Interviewer: One leucine stands out on this acyl carrier protein from Streptomyces: it comes directly after the serine that carries the protein's phosphopantetheine arm. What does the starting nanobody do there?

Target sequence: MEQNEILENILEFLAKMPGWRGEVTADTQVLDTGQLDSLGIITLMSYIEDSLKVSIPESEFRFERFSTPRSIADLVQENSDGPVVA

Starting nanobody sequence: QVQLQESGGGLVQPGGSLRLSCAASGSSISDYVMGWYRQPPGKQREWVATIFRGGRTLYADSVKGRFAISRDNAKNTVYLQMNDLKPEDTAVYYCNAFRRGRHSWGQGTQVTVSS

Designer: That leucine is L39, counting straight along the chain. The binder's Y37, H103 and W105 all pack against it. From there the site follows a helix through I42, T43, M45, S46, E49 and D50, then takes in a neighbouring stretch around S55 to F63. It mixes greasy side chains with acids, and the binder meets it with both: W47 lies on I42 and F61, F52 on M45 and E49, while R53, R56 and K64 pair with D50, E49 and E58. Every structure here is modelled, and each verdict on binding is a prediction resting on a modelled interface score, not a measurement.

Interviewer: The first round makes two edits in CDR2: R to T at position 56 and L to I at position 58. What do the old residues touch?

Designer: R56 forms a salt bridge with the target's E49, and its side chain hydrogen-bonds to the backbone of I56. L58 packs against E58. With both edits in, the modelled interface deteriorates sharply, so the starting design remains the current lead. The model settles on no trustworthy pose, so there are no new contacts to read. Threonine has no charge to offer E49, which may matter, but the pair can't be separated here.

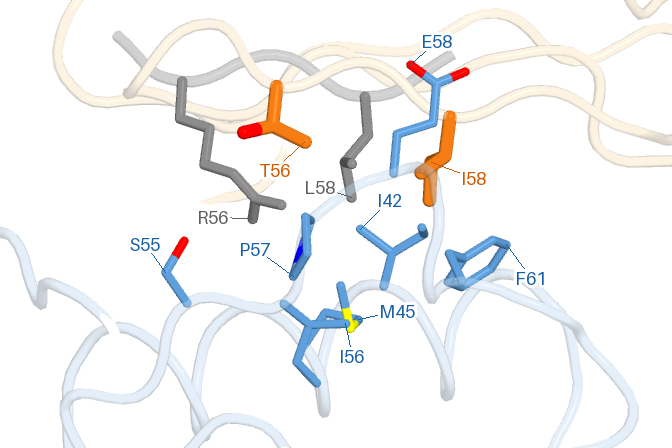
R to T at position 56 and L to I at position 58, near E49, I56 and E58 of the target; old side chains are gray, new ones orange and target residues blue. Throughout, dashed lines are the polar contacts of just the one model drawn; the text counts only contacts that most of the models share.

Interviewer: Next, F to I at position 52, also in CDR2. That swaps one greasy side chain for another.

Designer: F52 lies over M45 and E49 on the target helix. The isoleucine version is a far poorer predicted binder, and the lead stays put. Again the prediction gives no reliable placement. Isoleucine is greasy but smaller and not aromatic, so it probably can't cover the same surface.

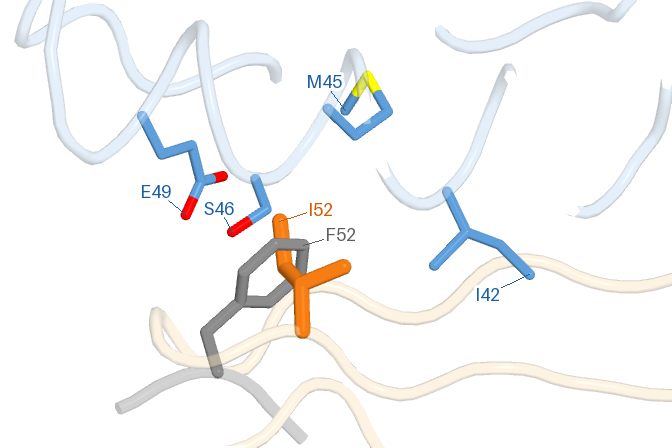
F to I at position 52, beside M45 and E49 of the target.

Interviewer: The next round pairs T to Y at position 50 with L to V at position 58. One side chain grows and the other shrinks.

Designer: T50 packs on I42, and L58 on E58. Predicted affinity is much lower with the two together, and the current lead is unchanged. No dependable pose comes out of it. The bulk of tyrosine may be hard to fit at 50, but valine changes at the same time, so neither edit can be blamed alone.

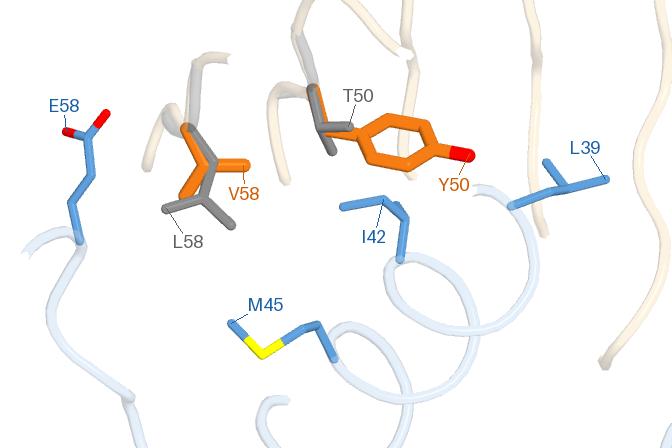
T to Y at position 50 and L to V at position 58, laid onto the earlier design's pose near I42 and E58 of the target.

Interviewer: Now G to Q at position 54, at the tip of CDR2. Is there anything for a longer side chain to reach?

Designer: G54 has no lasting contact with the target. The glutamine scores level with the current lead, so it isn't carried forward. Its side chain only grazes D50, and so slight a contact would be expected to change little.

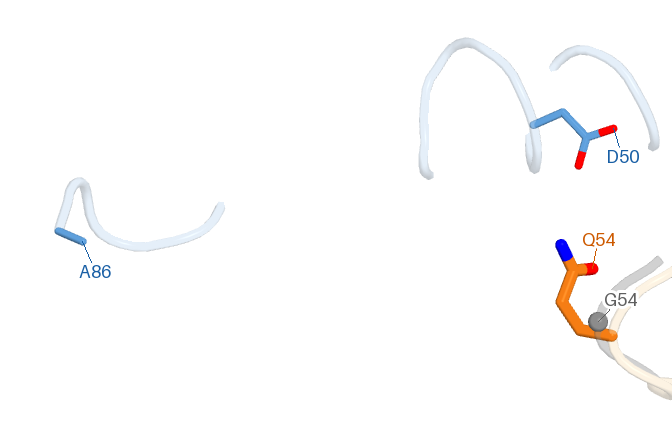
G to Q at position 54, with D50 and A86 of the target.

Interviewer: Two loops change in the following round: V to Q at position 33 in CDR1, and G to A at position 101 in CDR3.

Designer: V33 just skims S46, and G101 makes no steady contact. Together the edits give a better predicted binder, and this version becomes the current lead. Q33 now packs on S46 and A101 brushes P18, while R53 packs on D50 and R56 on S55. A polar glutamine plausibly suits a serine better than valine does, though the round doesn't show which edit matters.

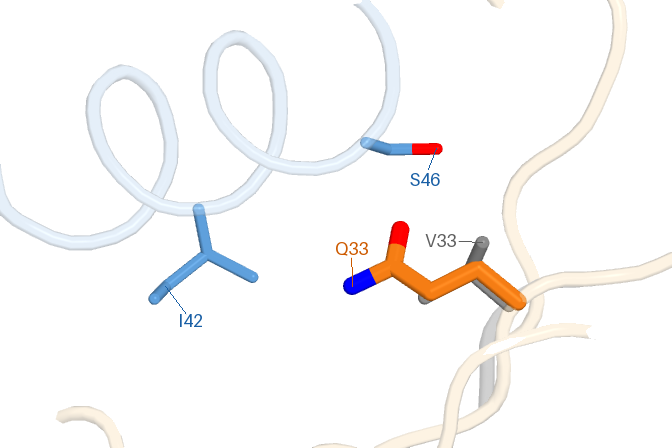
V to Q at position 33, facing I42 and S46 of the target.

Interviewer: On that new lead, Y to N at position 59, at the end of CDR2. That gives up a large aromatic ring.

Designer: The backbone of Y59 hydrogen-bonds to the target's E58. With asparagine the modelled interface improves, and N59 joins the lead. The backbone bond survives and a further hydrogen bond to E58 appears, probably because asparagine's short polar side chain suits an acid. There is a cost: K64 loses its salt bridge with E58, and Q33 no longer packs on S46.

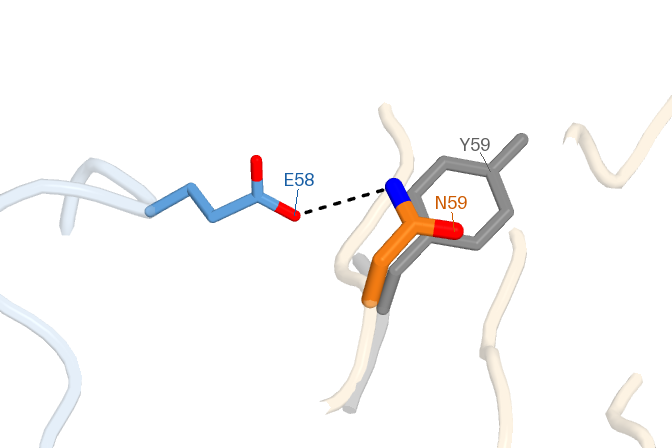
Y to N at position 59, next to E58 of the target.

Interviewer: The next edit goes back on an earlier one: Q to V at position 33, with everything else in the lead kept.

Designer: In this lead Q33 hydrogen-bonds to S46. Returning to valine lowers predicted affinity, so Q33 stays. V33 hardly meets S46, and its side chain can't form a hydrogen bond, which likely explains the loss. This also isolates position 33: glutamine contributes to the lead, whatever A101 adds.

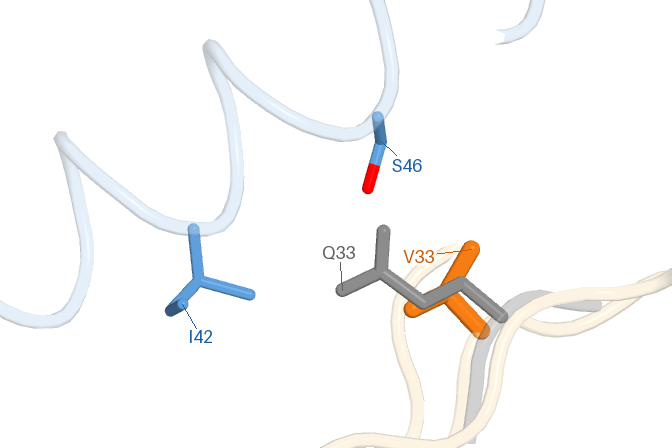
Q to V at position 33, near I42 and S46 of the target.

Interviewer: L to I at position 58 returns, this time alone.

Designer: L58 now packs on both E58 and F61. The isoleucine version is neither a better nor a poorer predicted binder, and the lead keeps its leucine. I58 holds the same two contacts, as might be expected of a greasy side chain of equal size. Elsewhere Q33 regains its packing on S46, and R53 loses its salt bridge with D50. In this newer lead at least, the edit is harmless, which throws more suspicion on R56T in the opening pair.

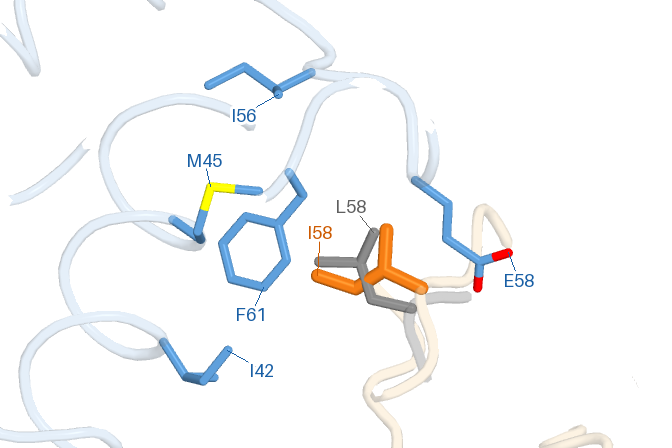
L to I at position 58, against E58 and F61 of the target.

Interviewer: Same position, very different side chain: L to Y at position 58.

Designer: The starting point is again L58 on E58 and F61. Here the prediction falls a long way below the current lead, which stands. Oddly, Y58 touches more: it packs on M45, E58 and F61 and hydrogen-bonds to E49 and to the backbone of I56. But R56 loses its salt bridge with E49, its bond to the I56 backbone and its packing on S55. The larger tyrosine seems to take over the arginine's partners, and the trade looks like a bad one.

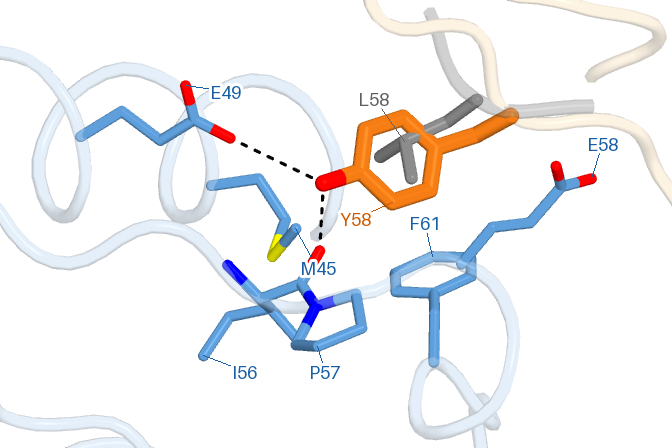
L to Y at position 58, among M45, E49, I56, E58 and F61 of the target.

Interviewer: Then T to M at position 50, which puts a longer, greasier side chain over I42.

Designer: T50 packs on I42 alone. Methionine leaves the prediction about where it was, so the lead doesn't change. M50 keeps I42 and adds M45, yet the extra greasy contact brings no predicted gain, and the contacts don't say why.

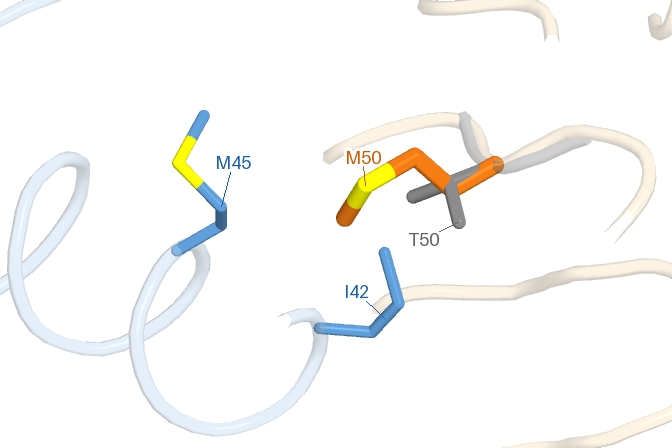
T to M at position 50, over I42 and M45 of the target.

Interviewer: Back to position 52, with F to H. The ring stays aromatic but becomes polar.

Designer: F52 still covers M45 and E49. The histidine version scores below the current lead, though it doesn't collapse, and F52 is retained. The whole pose shifts; H52 packs on I42 and hydrogen-bonds to E49. Its contact with M45 is gone, and a more polar ring is probably a weaker match for that greasy methionine.

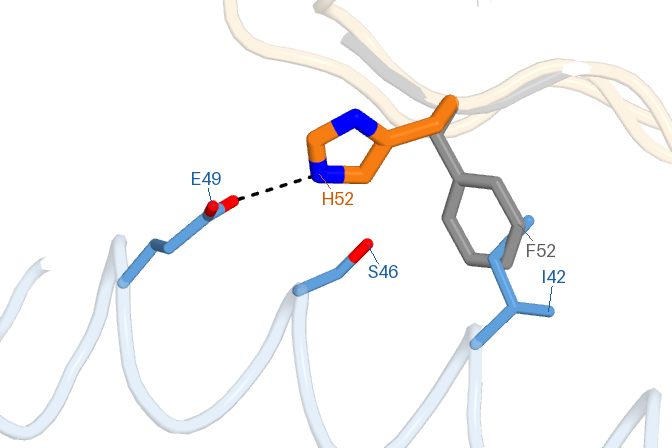
F to H at position 52, with the old binder laid onto the new pose, near I42, S46 and E49 of the target.

Interviewer: Another pair: Q to Y at position 33 and R to T at position 56.

Designer: Q33 hydrogen-bonds to S46. R56 has its salt bridge with E49, its packing on S55 and its bond to the I56 backbone. The double edit makes a far poorer predicted binder, so neither change is kept. No contacts can be trusted in the result. Losing the arginine's charge opposite E49 is a likely factor, but tyrosine at 33 could share the blame.

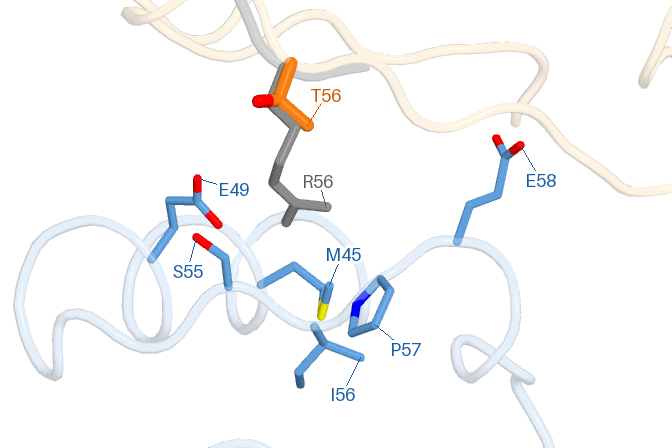
R to T at position 56, laid onto the earlier design's pose, near E49, S55 and I56 of the target.

Interviewer: Two neighbours change next: F to S at position 52 and R to P at position 53.

Designer: F52 packs on M45 and E49, and R53 forms a salt bridge with D50. With both replaced, the modelled interface deteriorates badly and the lead holds. The model can't place the variant with confidence. Serine is small and polar where phenylalanine is large and greasy, and proline carries no charge for D50. Either loss could hurt.

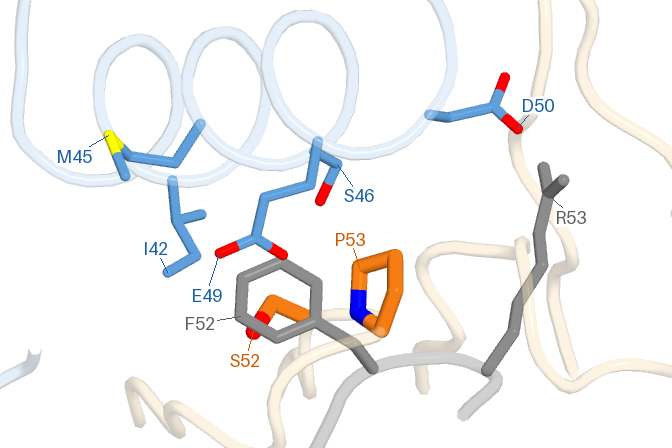
F to S at position 52 and R to P at position 53, near M45, E49 and D50 of the target.

Interviewer: R to A at position 53 is joined by H to D at position 103, in CDR3.

Designer: R53 pairs with D50, while H103 packs on L39 and hydrogen-bonds to T43. Predicted affinity drops heavily, and the current lead is untouched. Once more there is no pose worth interpreting. Aspartate gives up the ring that sits on greasy L39, a plausible problem, but alanine at 53 removes a charge too, so the cause stays open.

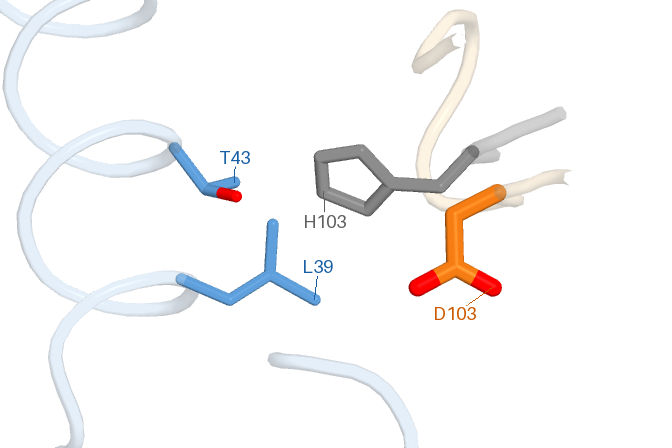
H to D at position 103, close to L39 and T43 of the target.

Interviewer: Still in CDR3, F to L at position 98. Phenylalanine at 52 has been hard to replace; does this one behave alike?

Designer: F98 packs on T43 and S46. Leucine scores far above the current lead and becomes part of it. L98 touches the same two residues, so its own contacts don't explain so large a gain. Around it, Q33 packs on S46 and swaps its hydrogen bond there for one to the backbone of I42, and A101 packs on P18. R53 loses its salt bridge with D50. Perhaps the smaller side chain lets its neighbours settle better.

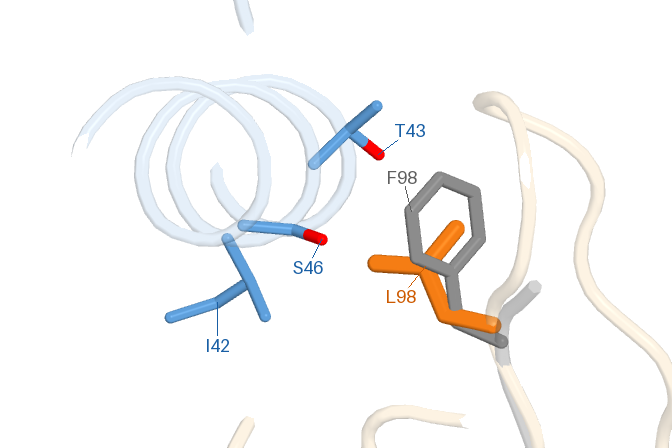
F to L at position 98, facing I42, T43 and S46 of the target.

Interviewer: Now R to K at position 56, so the positive charge stays.

Designer: R56 holds E49 by a salt bridge, packs on S55 and bonds to the I56 backbone. Lysine is a poorer predicted binder, and R56 remains. K56 keeps the salt bridge and the backbone bond but not the packing on S55. Q33 also loses its bond to I42, L98 its packing on T43 and A101 its packing on P18, even as R53 regains D50. Charge alone seems not to be enough at 56.

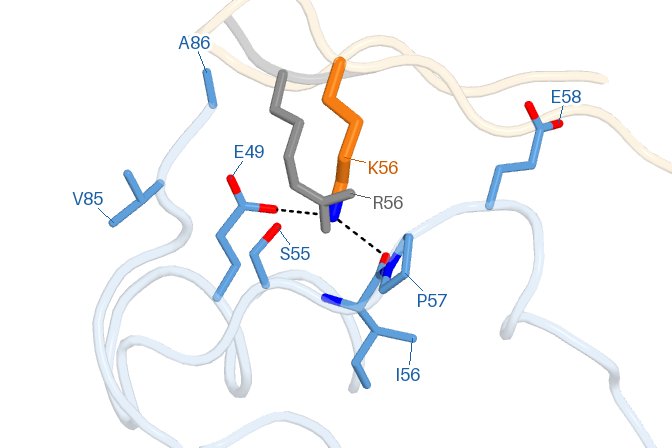
R to K at position 56, near E49, S55 and I56 of the target.

Interviewer: And T to E at position 57, which brings a negative charge into an acidic neighbourhood.

Designer: T57 only grazes E58. The prediction barely moves, so the threonine stays. E57 grazes E58 as well; like charges repel, but with so little contact the effect is probably small.

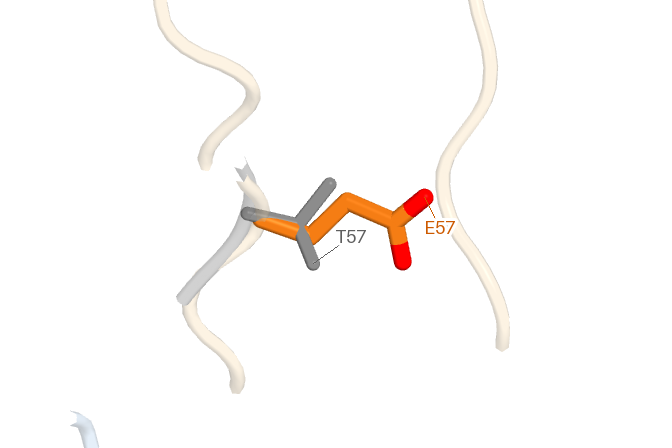
T to E at position 57, where no target residue is close enough to be drawn.

Interviewer: That closes the rounds. Which design stands as the best?

Designer: The lead from the F98L round, predicted to be a far better binder than the start. It carries Q33, N59, L98 and A101.

Final nanobody sequence: QVQLQESGGGLVQPGGSLRLSCAASGSSISDYQMGWYRQPPGKQREWVATIFRGGRTLNADSVKGRFAISRDNAKNTVYLQMNDLKPEDTAVYYCNALRRARHSWGQGTQVTVSS

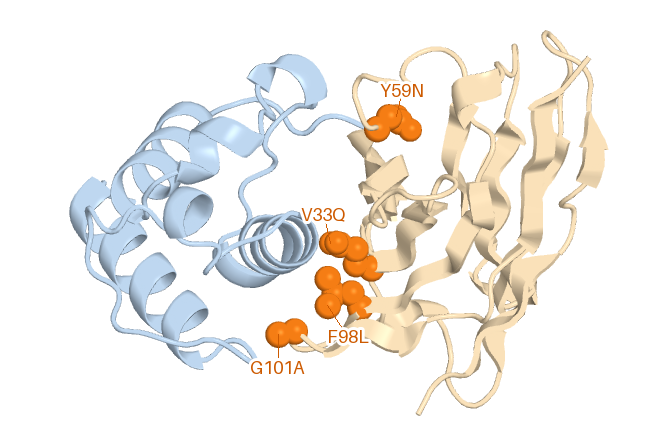
The whole final complex, with the target in pale blue, the binder in pale orange and the side chains that differ from the start as orange spheres.

Interviewer: So what does this target want from a binder?

Designer: The predictions favor a greasy, partly aromatic core with well-placed polar and charged contacts around it. Position 52 wants phenylalanine over M45 and E49: isoleucine and histidine each do worse alone. Position 56 wants arginine for E49, S55 and the I56 backbone; lysine falls short, and threonine fails in both pairs that include it.

At 58, keep a mid-sized greasy residue on E58 and F61. Leucine and isoleucine are equivalent, tyrosine is costly, and valine is unresolved. Position 33 favors glutamine over valine, near S46 and I42, and 59 favors asparagine beside E58. At 98, leucine beats phenylalanine against T43 and S46, so a bigger ring isn't always better.

Some positions are forgiving: 50 accepts methionine, 54 glutamine and 57 glutamate, none with a predicted gain. Others stay uncertain. Alanine at 101 is never tested apart from Q33, and the losses at 53 and 103 come only in pairs. H103 does keep its contacts with L39 and T43 in the final model, whereas the salt bridge from R53 to D50 is absent there.

Y37 and W105 on L39, W47 on I42, F61 and F63, and K64 on E58 are never varied, so keeping them is the cautious choice. Above all, avoid shrinking F52, replacing R56 or crowding it from position 58.